The binder, a nanobody, covers a patch of deoxyribose-phosphate aldolase from Cytophagales that is built from loops, strands and parts of helices. The patch takes in the enzyme's N-terminal segment, a proline-bearing loop, and a region where isoleucine and tyrosine side chains lie among charged residues. All structures and binding effects described here are computed, and none is measured.

Target sequence: MKNIARYIEQTVLKPQTTDADIENLVKEAKKYGFVGICVPPFWVKKAKRELGDSPVQLVTVVGFPLGYNMTETKVFETEQAIKNGADEIDVVWSTTAFKAGMNWPKIELAQMAKLCHDQERILKVIIETAYLNEAEIVKACQICADAGVDYVKTSTGFAPEGAQVKHIKLMRNTLPSSVGIKASGGIKTYEQAKKMIEAGADRIGTSSGALIVEASGEV

Starting nanobody: QVQLQESGGGLVQAGGSLRLSCTTSGFTLAILALSWFRQAPGEEREFVGAINWLDGTTYYADSVKGRFTISRDNAKNTFYLQMNSLKTEDTAVYYCAAGADMSDKSRFYKYWGQGTQVTVSS

Co-folded model of the target and the binder:
């Protein structure tokens, strides 16, 4: 697959992440040409400084990983992340409100989309497909599209399951072409990443980006 | 450091043609897309068209489709907007922009030039 690096958001989100991990992450992203890096909110400001004028997109997470934070808390996290230099925000939607049959997931996401877009930032929404059946994935995608989000992302990486090719295909068939798909969780090999991209993923969230890029010349 | 610089703007009569240039430097593998936007006085910035850096795929706003063409010259690190059959409503400051993804939304483009004025007289 040609230039797989431009699909990769190299990711470091473990609770024990250190400043040295952030420094190495930025060096890797520049070396391999990753489209972005994804860091804990605490490290956004440092990652921004390390990136300097680099075109690498700085991504962070909000309401992560469980998504049951109050909307006002997610708004404040997002405002701080943008102030500290984030280009893209991966918010975990409220699974609990969705399972309760509430309209609140759409209301929250529309508010978050407006917040990001008013500041020319990208919003990605994590629906956590591990907790959803296929009918619910279709509905989640429709809610996200109606709310005006830029991408729908499959997984936090902290749930029992990650991205599945069948879910990427389902999401691509449901979402309008204007809404991207980020596949994440358990993607460790070139073949796994390639299959997600062929199924319709526009971004790959992984900590294995270096290995994936190095392997791309062998297949 | 990524830099973009537009040139080639000016005054042209309706029905005429003009070619804008965007000279680029400092591009990395993380940049996929170059686009043109325009902004008329008192209006919001409007998408004109975009080109994929890798495969040369282009697409255009409906208002310019069939009249405007985006091309590139890899040897000169330059992208062009060829504007034909110009109308007075094409009058605007034209910007080139670069980013990670192809999109008709300005938020997808991290780098912007300073703009070049195009004026179409009747």
């Amino acid at each position: 697959m040609k230039n797989i690096a431009r699909y990769i958001e190299q990711t470091v989100l473990k609770p024990q992440t250190t400043d040295a991990d952030i420094e190495n992450l930025v060096k890797e992203a520049k070396k391999y040409g990753f489209v972005g890096i994804c860091v804990p909110p605490f490290w956004v400001k440092k990652a921004k400084r390390e990136l300097g004028d680099s075109p690498v997109q700085l991504v962070t997470v909000v309401g992560f990983p469980l998504g049951y934070n109050m909307t006002e808390t997610k708004v404040f996290e997002t405002e701080q992340a943008i102030k500290n230099g984030a280009d893209e925000i991966d918010v975990v939607w409220s699974t609990t409100a969705f399972k309760a049959g509430m309209n609140w997931p759409k209301i929250e996401l529309a508010q978050m989309a407006k917040l990001c877009h008013d500041q020319e930032r990208i919003l990605k929404v994590i629906i956590e497909t591990a907790y959803l059946n296929e009918a619910e994935i279709v509905k989640a995608c429709q809610i996200c599209a109606d709310a005006g989000v830029d991408y729908v992302k499959t997984s936090t990486g902290f749930a029992p399951e990650g991205a599945q090719v069948k879910h990427i295909k389902l999401m691509r068939n449901t979402l309008p072409s204007s809404v991207g798909i980020k596949a994440s969780g358990g993607i460790k090999t070139y073949e796994q990443a390639k299959k997600m991209i062929e199924a319709g993923a526009d971004r790959i969230g992984t900590s294995s980006g270096a290995l994936i890029v190095e392997a791309s010349g062998e297949v | 450091q990524v830099q973009l610089q537009e040139s080639g703007g000016g005054l042209v009569q309706a029905g005429g043609s003009l070619r804008l240039s965007c000279t680029t430097s400092g591009f990395t593998l993380a940049i996929l897309a170059l686009s043109w936007f325009r902004q008329a006085p008192g209006e919001e910035r409007e998408f004109v068209g975009a080109i994929n850096w890798l495969d040369g795929t282009t697409y255009y706003a409906d208002s310019v489709k069939g009249r405007f063409t985006i091309s590139r010259d890899n040897a000169k690190n330059t992208f062009y907007l060829q504007m034909n059959s110009l109308k007075t409503e094409d009058t605007a400051v034209y910007y080139c922009a670069a980013g990670a993804d192809m999109s008709d939304k300005s938020r997808f483009y991290k780098y912007w030039g300073q703009g070049t004025q195009v004026t179409v007289s009747s």

Each mutant is made from, and compared with, the parent sequence, meaning the best design up to that point. Target residues are labelled as such, and all others belong to the binder.

Under I31V + F108R, predicted binding to the target is far worse. In the parent sequence, I31 in CDR1 rests on target P55, and F108 in CDR3 lies against target I122, D150 and Y151. The mutant cannot be placed reliably on the target. Shortening one nonpolar side chain and putting a charge in place of the other probably costs packing, though the two effects cannot be separated.

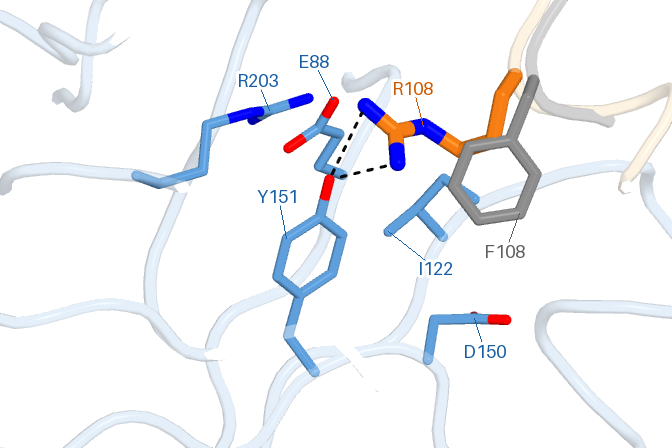
F108R beside target E88, I122, D150, Y151 and R203, with the old side chain gray, the new one orange and target residues blue. Only one of the repeated predictions is pictured each time, with dashes for its possible hydrogen bonds; the text goes by what most predictions agree on, which may be fewer bonds.

Modelled binding with L29Y + K110V worsens sharply. L29 in CDR1 only grazes target N3, R6 and G33. K110 in CDR3, although close to the like charge of target K48, forms a salt bridge with target D87 and a hydrogen bond to the backbone of target V56. No dependable complex emerges for the mutant. A valine side chain can make neither bond, and the bulky tyrosine may add a cost of its own.

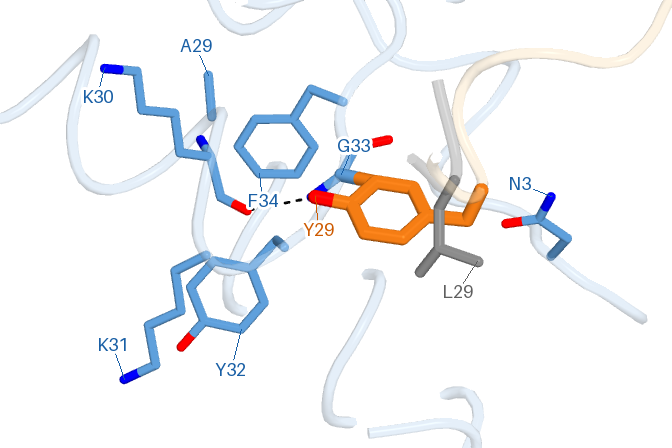
L29Y with target N3 and target residues A29 through F34.

Due to S106D, the predicted interaction is undermined. S106 in CDR3 makes only glancing contact with target E120, and the aspartate mutant has no well-defined position on the target. Repulsion between neighbouring carboxylates is a plausible cause.

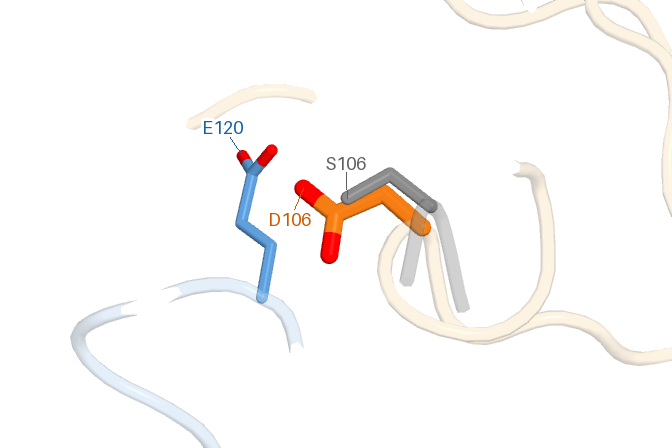
S106D next to target E120.

Under L54I, computed binding is essentially unaffected. L54 in CDR2 sits against target N3, whereas isoleucine just brushes target K2 and N3. Loosening this contact makes little difference, which suggests that it contributes little. The parent sequence keeps its leucine.

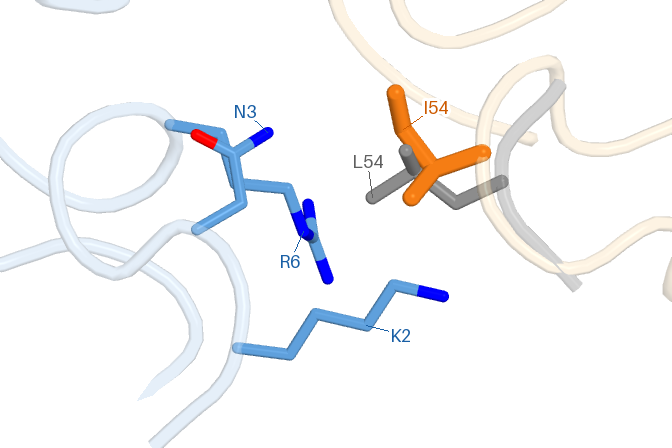
L54I near target K2, N3 and R6.

Predicted binding with L32Q + R107Y improves greatly. In CDR1, Q32 keeps the leucine's packing against target R6 and adds a hydrogen bond to that residue's backbone. In CDR3, R107 has a salt bridge to target D150, a hydrogen bond to target H117, and packing against target H117, E120 and I122. Y107 gives up the salt bridge and the contact with target I122, but hydrogen-bonds to target H117 and D150 and lies against both, as well as target E120. Elsewhere, A30 gains contact with target V56, and A100 with target Q57.

Both new side chains combine packing with neutral hydrogen bonding, which may suit these polar surfaces, but neither can be credited alone. This double mutant becomes the parent sequence.

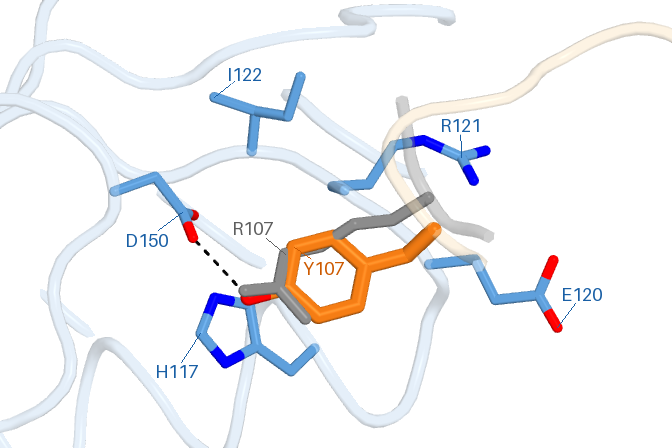
R107Y among target H117, E120, R121, I122 and D150.

Due to Y107S + Y111L, the modelled interaction is severely undermined. Serine is probably too short to bridge target H117 and D150 as Y107 does, while leucine removes the CDR3 ring that Y111 lays on target P55. The mutant yields no trustworthy bound structure, and either loss could be responsible.

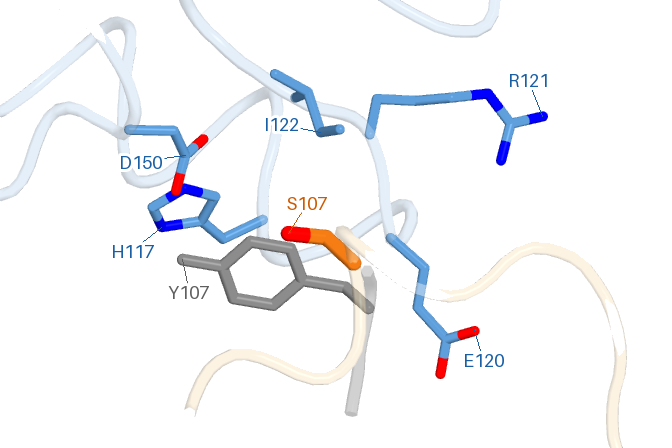
Y107S with target H117, E120, R121, I122 and D150.

Under D101T, binding to the target is predicted to be worse. D101 in CDR3 forms a salt bridge with target R203 and a hydrogen bond with target Y151, whereas threonine only hydrogen-bonds to the arginine. Among other shifts, framework residue V2 leaves target P55, and K110 trades its hydrogen bond to target Q57 for one to the backbone of target V56. A neutral hydroxyl appears to be a poor substitute for a carboxylate facing arginine.

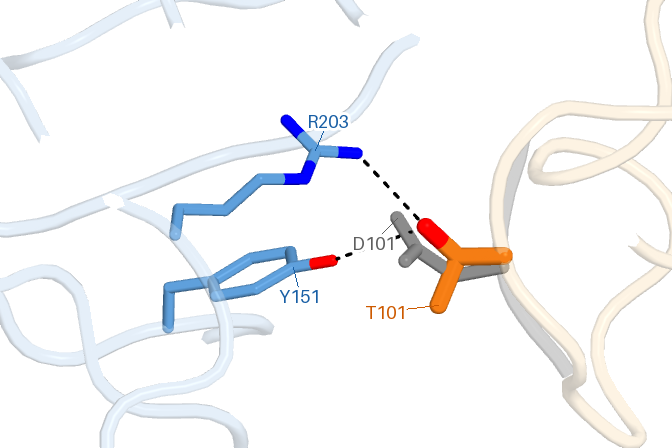
D101T beside target Y151 and R203.

Computed binding with Q32P worsens. Proline still touches target R6, but the hydrogen bond to its backbone is gone, and V2, T28 and A30 all lose contact with target P55. Because proline constrains the main chain, it may reshape CDR1 as well as removing a polar group.

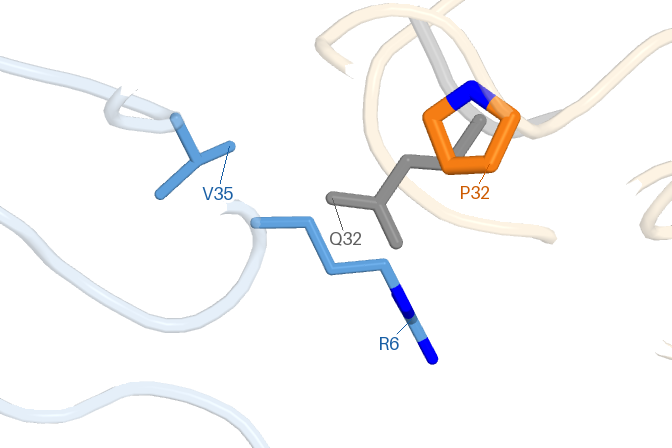
Q32P near target R6 and V35.

Due to D101Y + F108N, the predicted interaction is badly undermined. The pair removes both the charge that D101 presents to target R203 and the ring that F108 sets against target I122, D150 and Y151. No credible binding mode is found. The D101T result suggests that losing the charge accounts for part of the drop, and a small, polar asparagine is unlikely to replace the ring's packing.

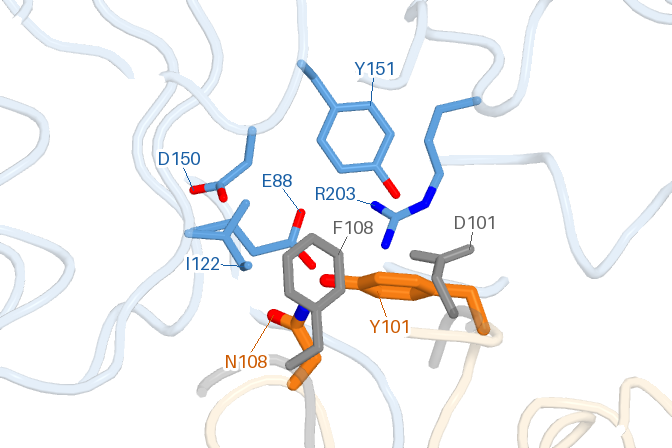
D101Y + F108N with target E88, I122, D150, Y151 and R203.

Under K110L, expected binding to the target is far worse. In the parent sequence, K110 hydrogen-bonds to target Q57 and pairs with the charge of target D87. Leucine offers hydrocarbon bulk without the amino group, and the mutant's placement becomes uncertain. This single mutation points to the lysine's charged tip as important, in line with the earlier mutant containing K110V.

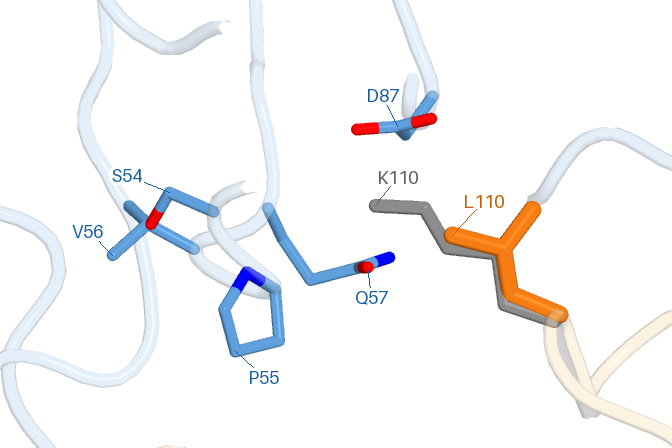
K110L, laid onto the parent sequence's pose, with target S54, P55, V56, Q57 and D87.

Modelled binding with Y111K worsens. Y111 leans on target P55, but lysine finds no lasting partner, and V2, T28 and A30 also come away from that proline. Added contacts from Q32 to target R6 and from Y107 to target I122 do not compensate. Aromatic rings stack well on proline, so Y111 may help hold this whole cluster in place.

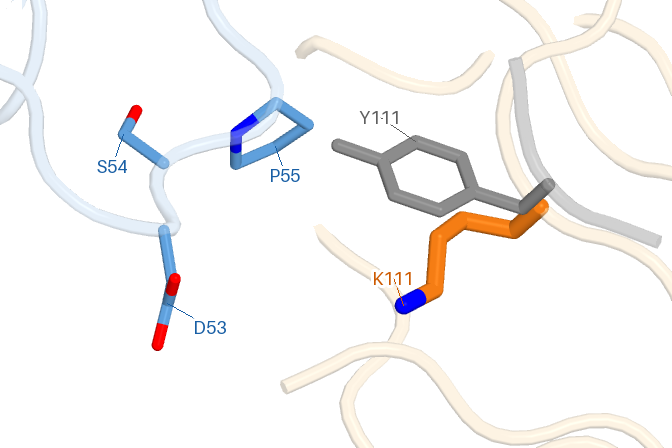
Y111K beside target D53, S54 and P55.

Due to I31L + Q32D, the computed interaction is strongly undermined. L31 still meets target P55, and D32 stays against target R6, exchanging the backbone hydrogen bond for a salt bridge. However, V2 loses target P55, A100 and K110 lose target Q57, and K110 moves near the like charge of target K48. The new charge pair may come at the price of a poorer overall fit, which either mutation could cause.

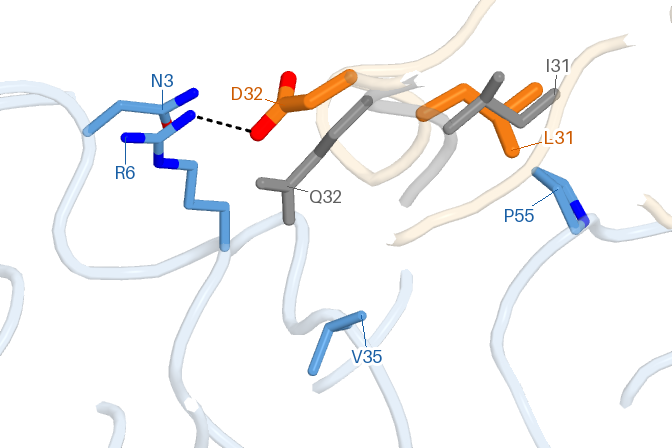
I31L + Q32D with target N3, R6, V35 and P55.

Under S103R, predicted binding to the target is better. S103 in CDR3 has no consistent contact, and arginine reaches just far enough to skim target Y151, S178 and G180. Q32 gains a further hydrogen bond to target R6, while L54 loses its packing on that residue and F108 its packing on target Y151. These small shifts do not clearly explain the gain. S103R is carried forward into the parent sequence.

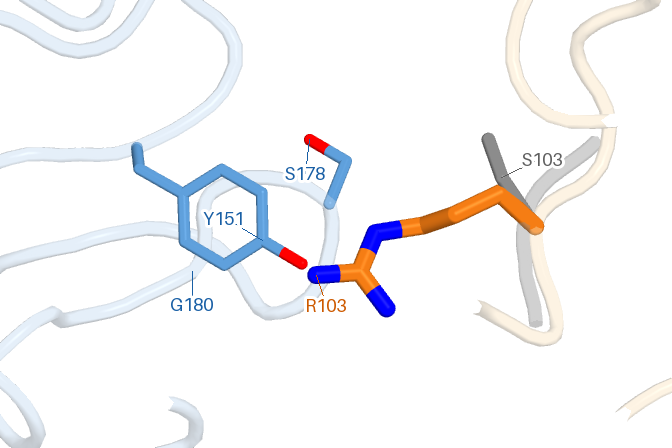
S103R near target Y151, S178 and G180.

Binding with F108Y is predicted to worsen greatly. Tyrosine keeps the phenylalanine's contacts with target I122 and D150 and adds a hydrogen bond to the aspartate. R103 also gains a salt bridge with target D202 and a hydrogen bond to the backbone of target S177. The contacts do not account for the outcome, although partly burying a hydroxyl could carry a cost.

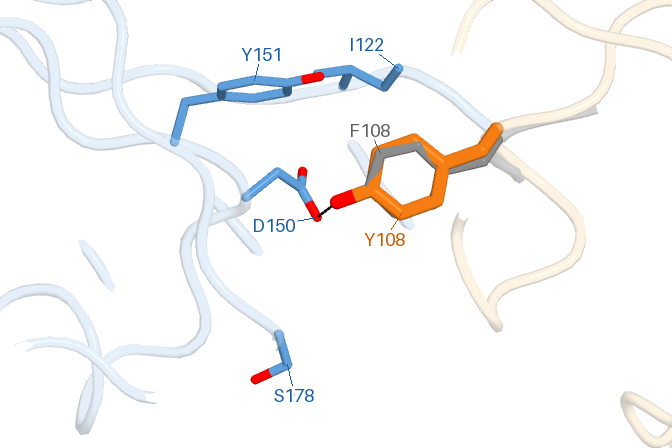
F108Y among target I122, D150, Y151 and S178.

Due to D101W + Y111L, the modelled interaction is heavily undermined. Although D101 lies near the like charge of target E88, it bonds to target Y151 and R203. Tryptophan puts a large neutral ring in its place, while Y111L takes the aromatic face away from target P55. No reliable complex is obtained. Other single mutations at each position also lower predicted binding, so both changes may contribute.

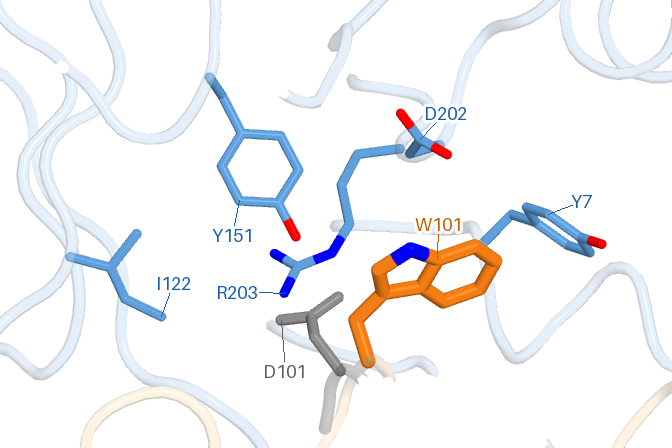
D101W with target Y7, I122, Y151, D202 and R203.

The best design overall is L32Q + S103R + R107Y. It is predicted to bind far better than the starting nanobody, and its interface is modelled with moderate confidence.

Final nanobody: QVQLQESGGGLVQAGGSLRLSCTTSGFTLAIQALSWFRQAPGEEREFVGAINWLDGTTYYADSVKGRFTISRDNAKNTFYLQMNSLKTEDTAVYYCAAGADMRDKSYFYKYWGQGTQVTVSS

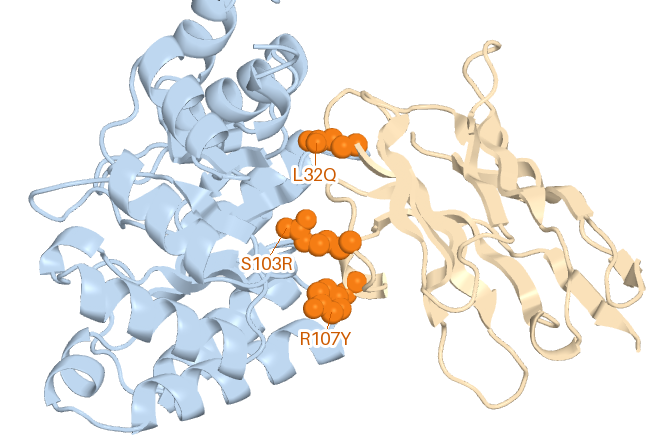
The whole final complex, with the target pale blue, the binder pale orange and side chains that differ from the start shown as orange spheres.

The predictions favor an interface carried by CDR3 and CDR1. In CDR3, they call for complementary charges, with an acid at 101 facing target R203 and a lysine at 110 facing target D87. They also favor aromatic rings: tyrosine at 107 bridging target H117 and D150, phenylalanine at 108 against target I122, and tyrosine at 111 on target P55, where V2, T28, A30 and I31 also gather. Glutamine at 32 suits target R6, though its advantage over leucine is seen only together with Y107. Arginine is preferred to serine at 103, and position 54 accepts leucine or isoleucine.

The same predictions argue against neutralizing D101 or K110, removing the aromatic rings, adding even a hydroxyl to F108, or placing proline at 32 or aspartate at 106. Aspartate at 32 is also disfavored, at least alongside I31L. On this surface, an extra hydrogen bond or salt bridge does not by itself mean better predicted binding.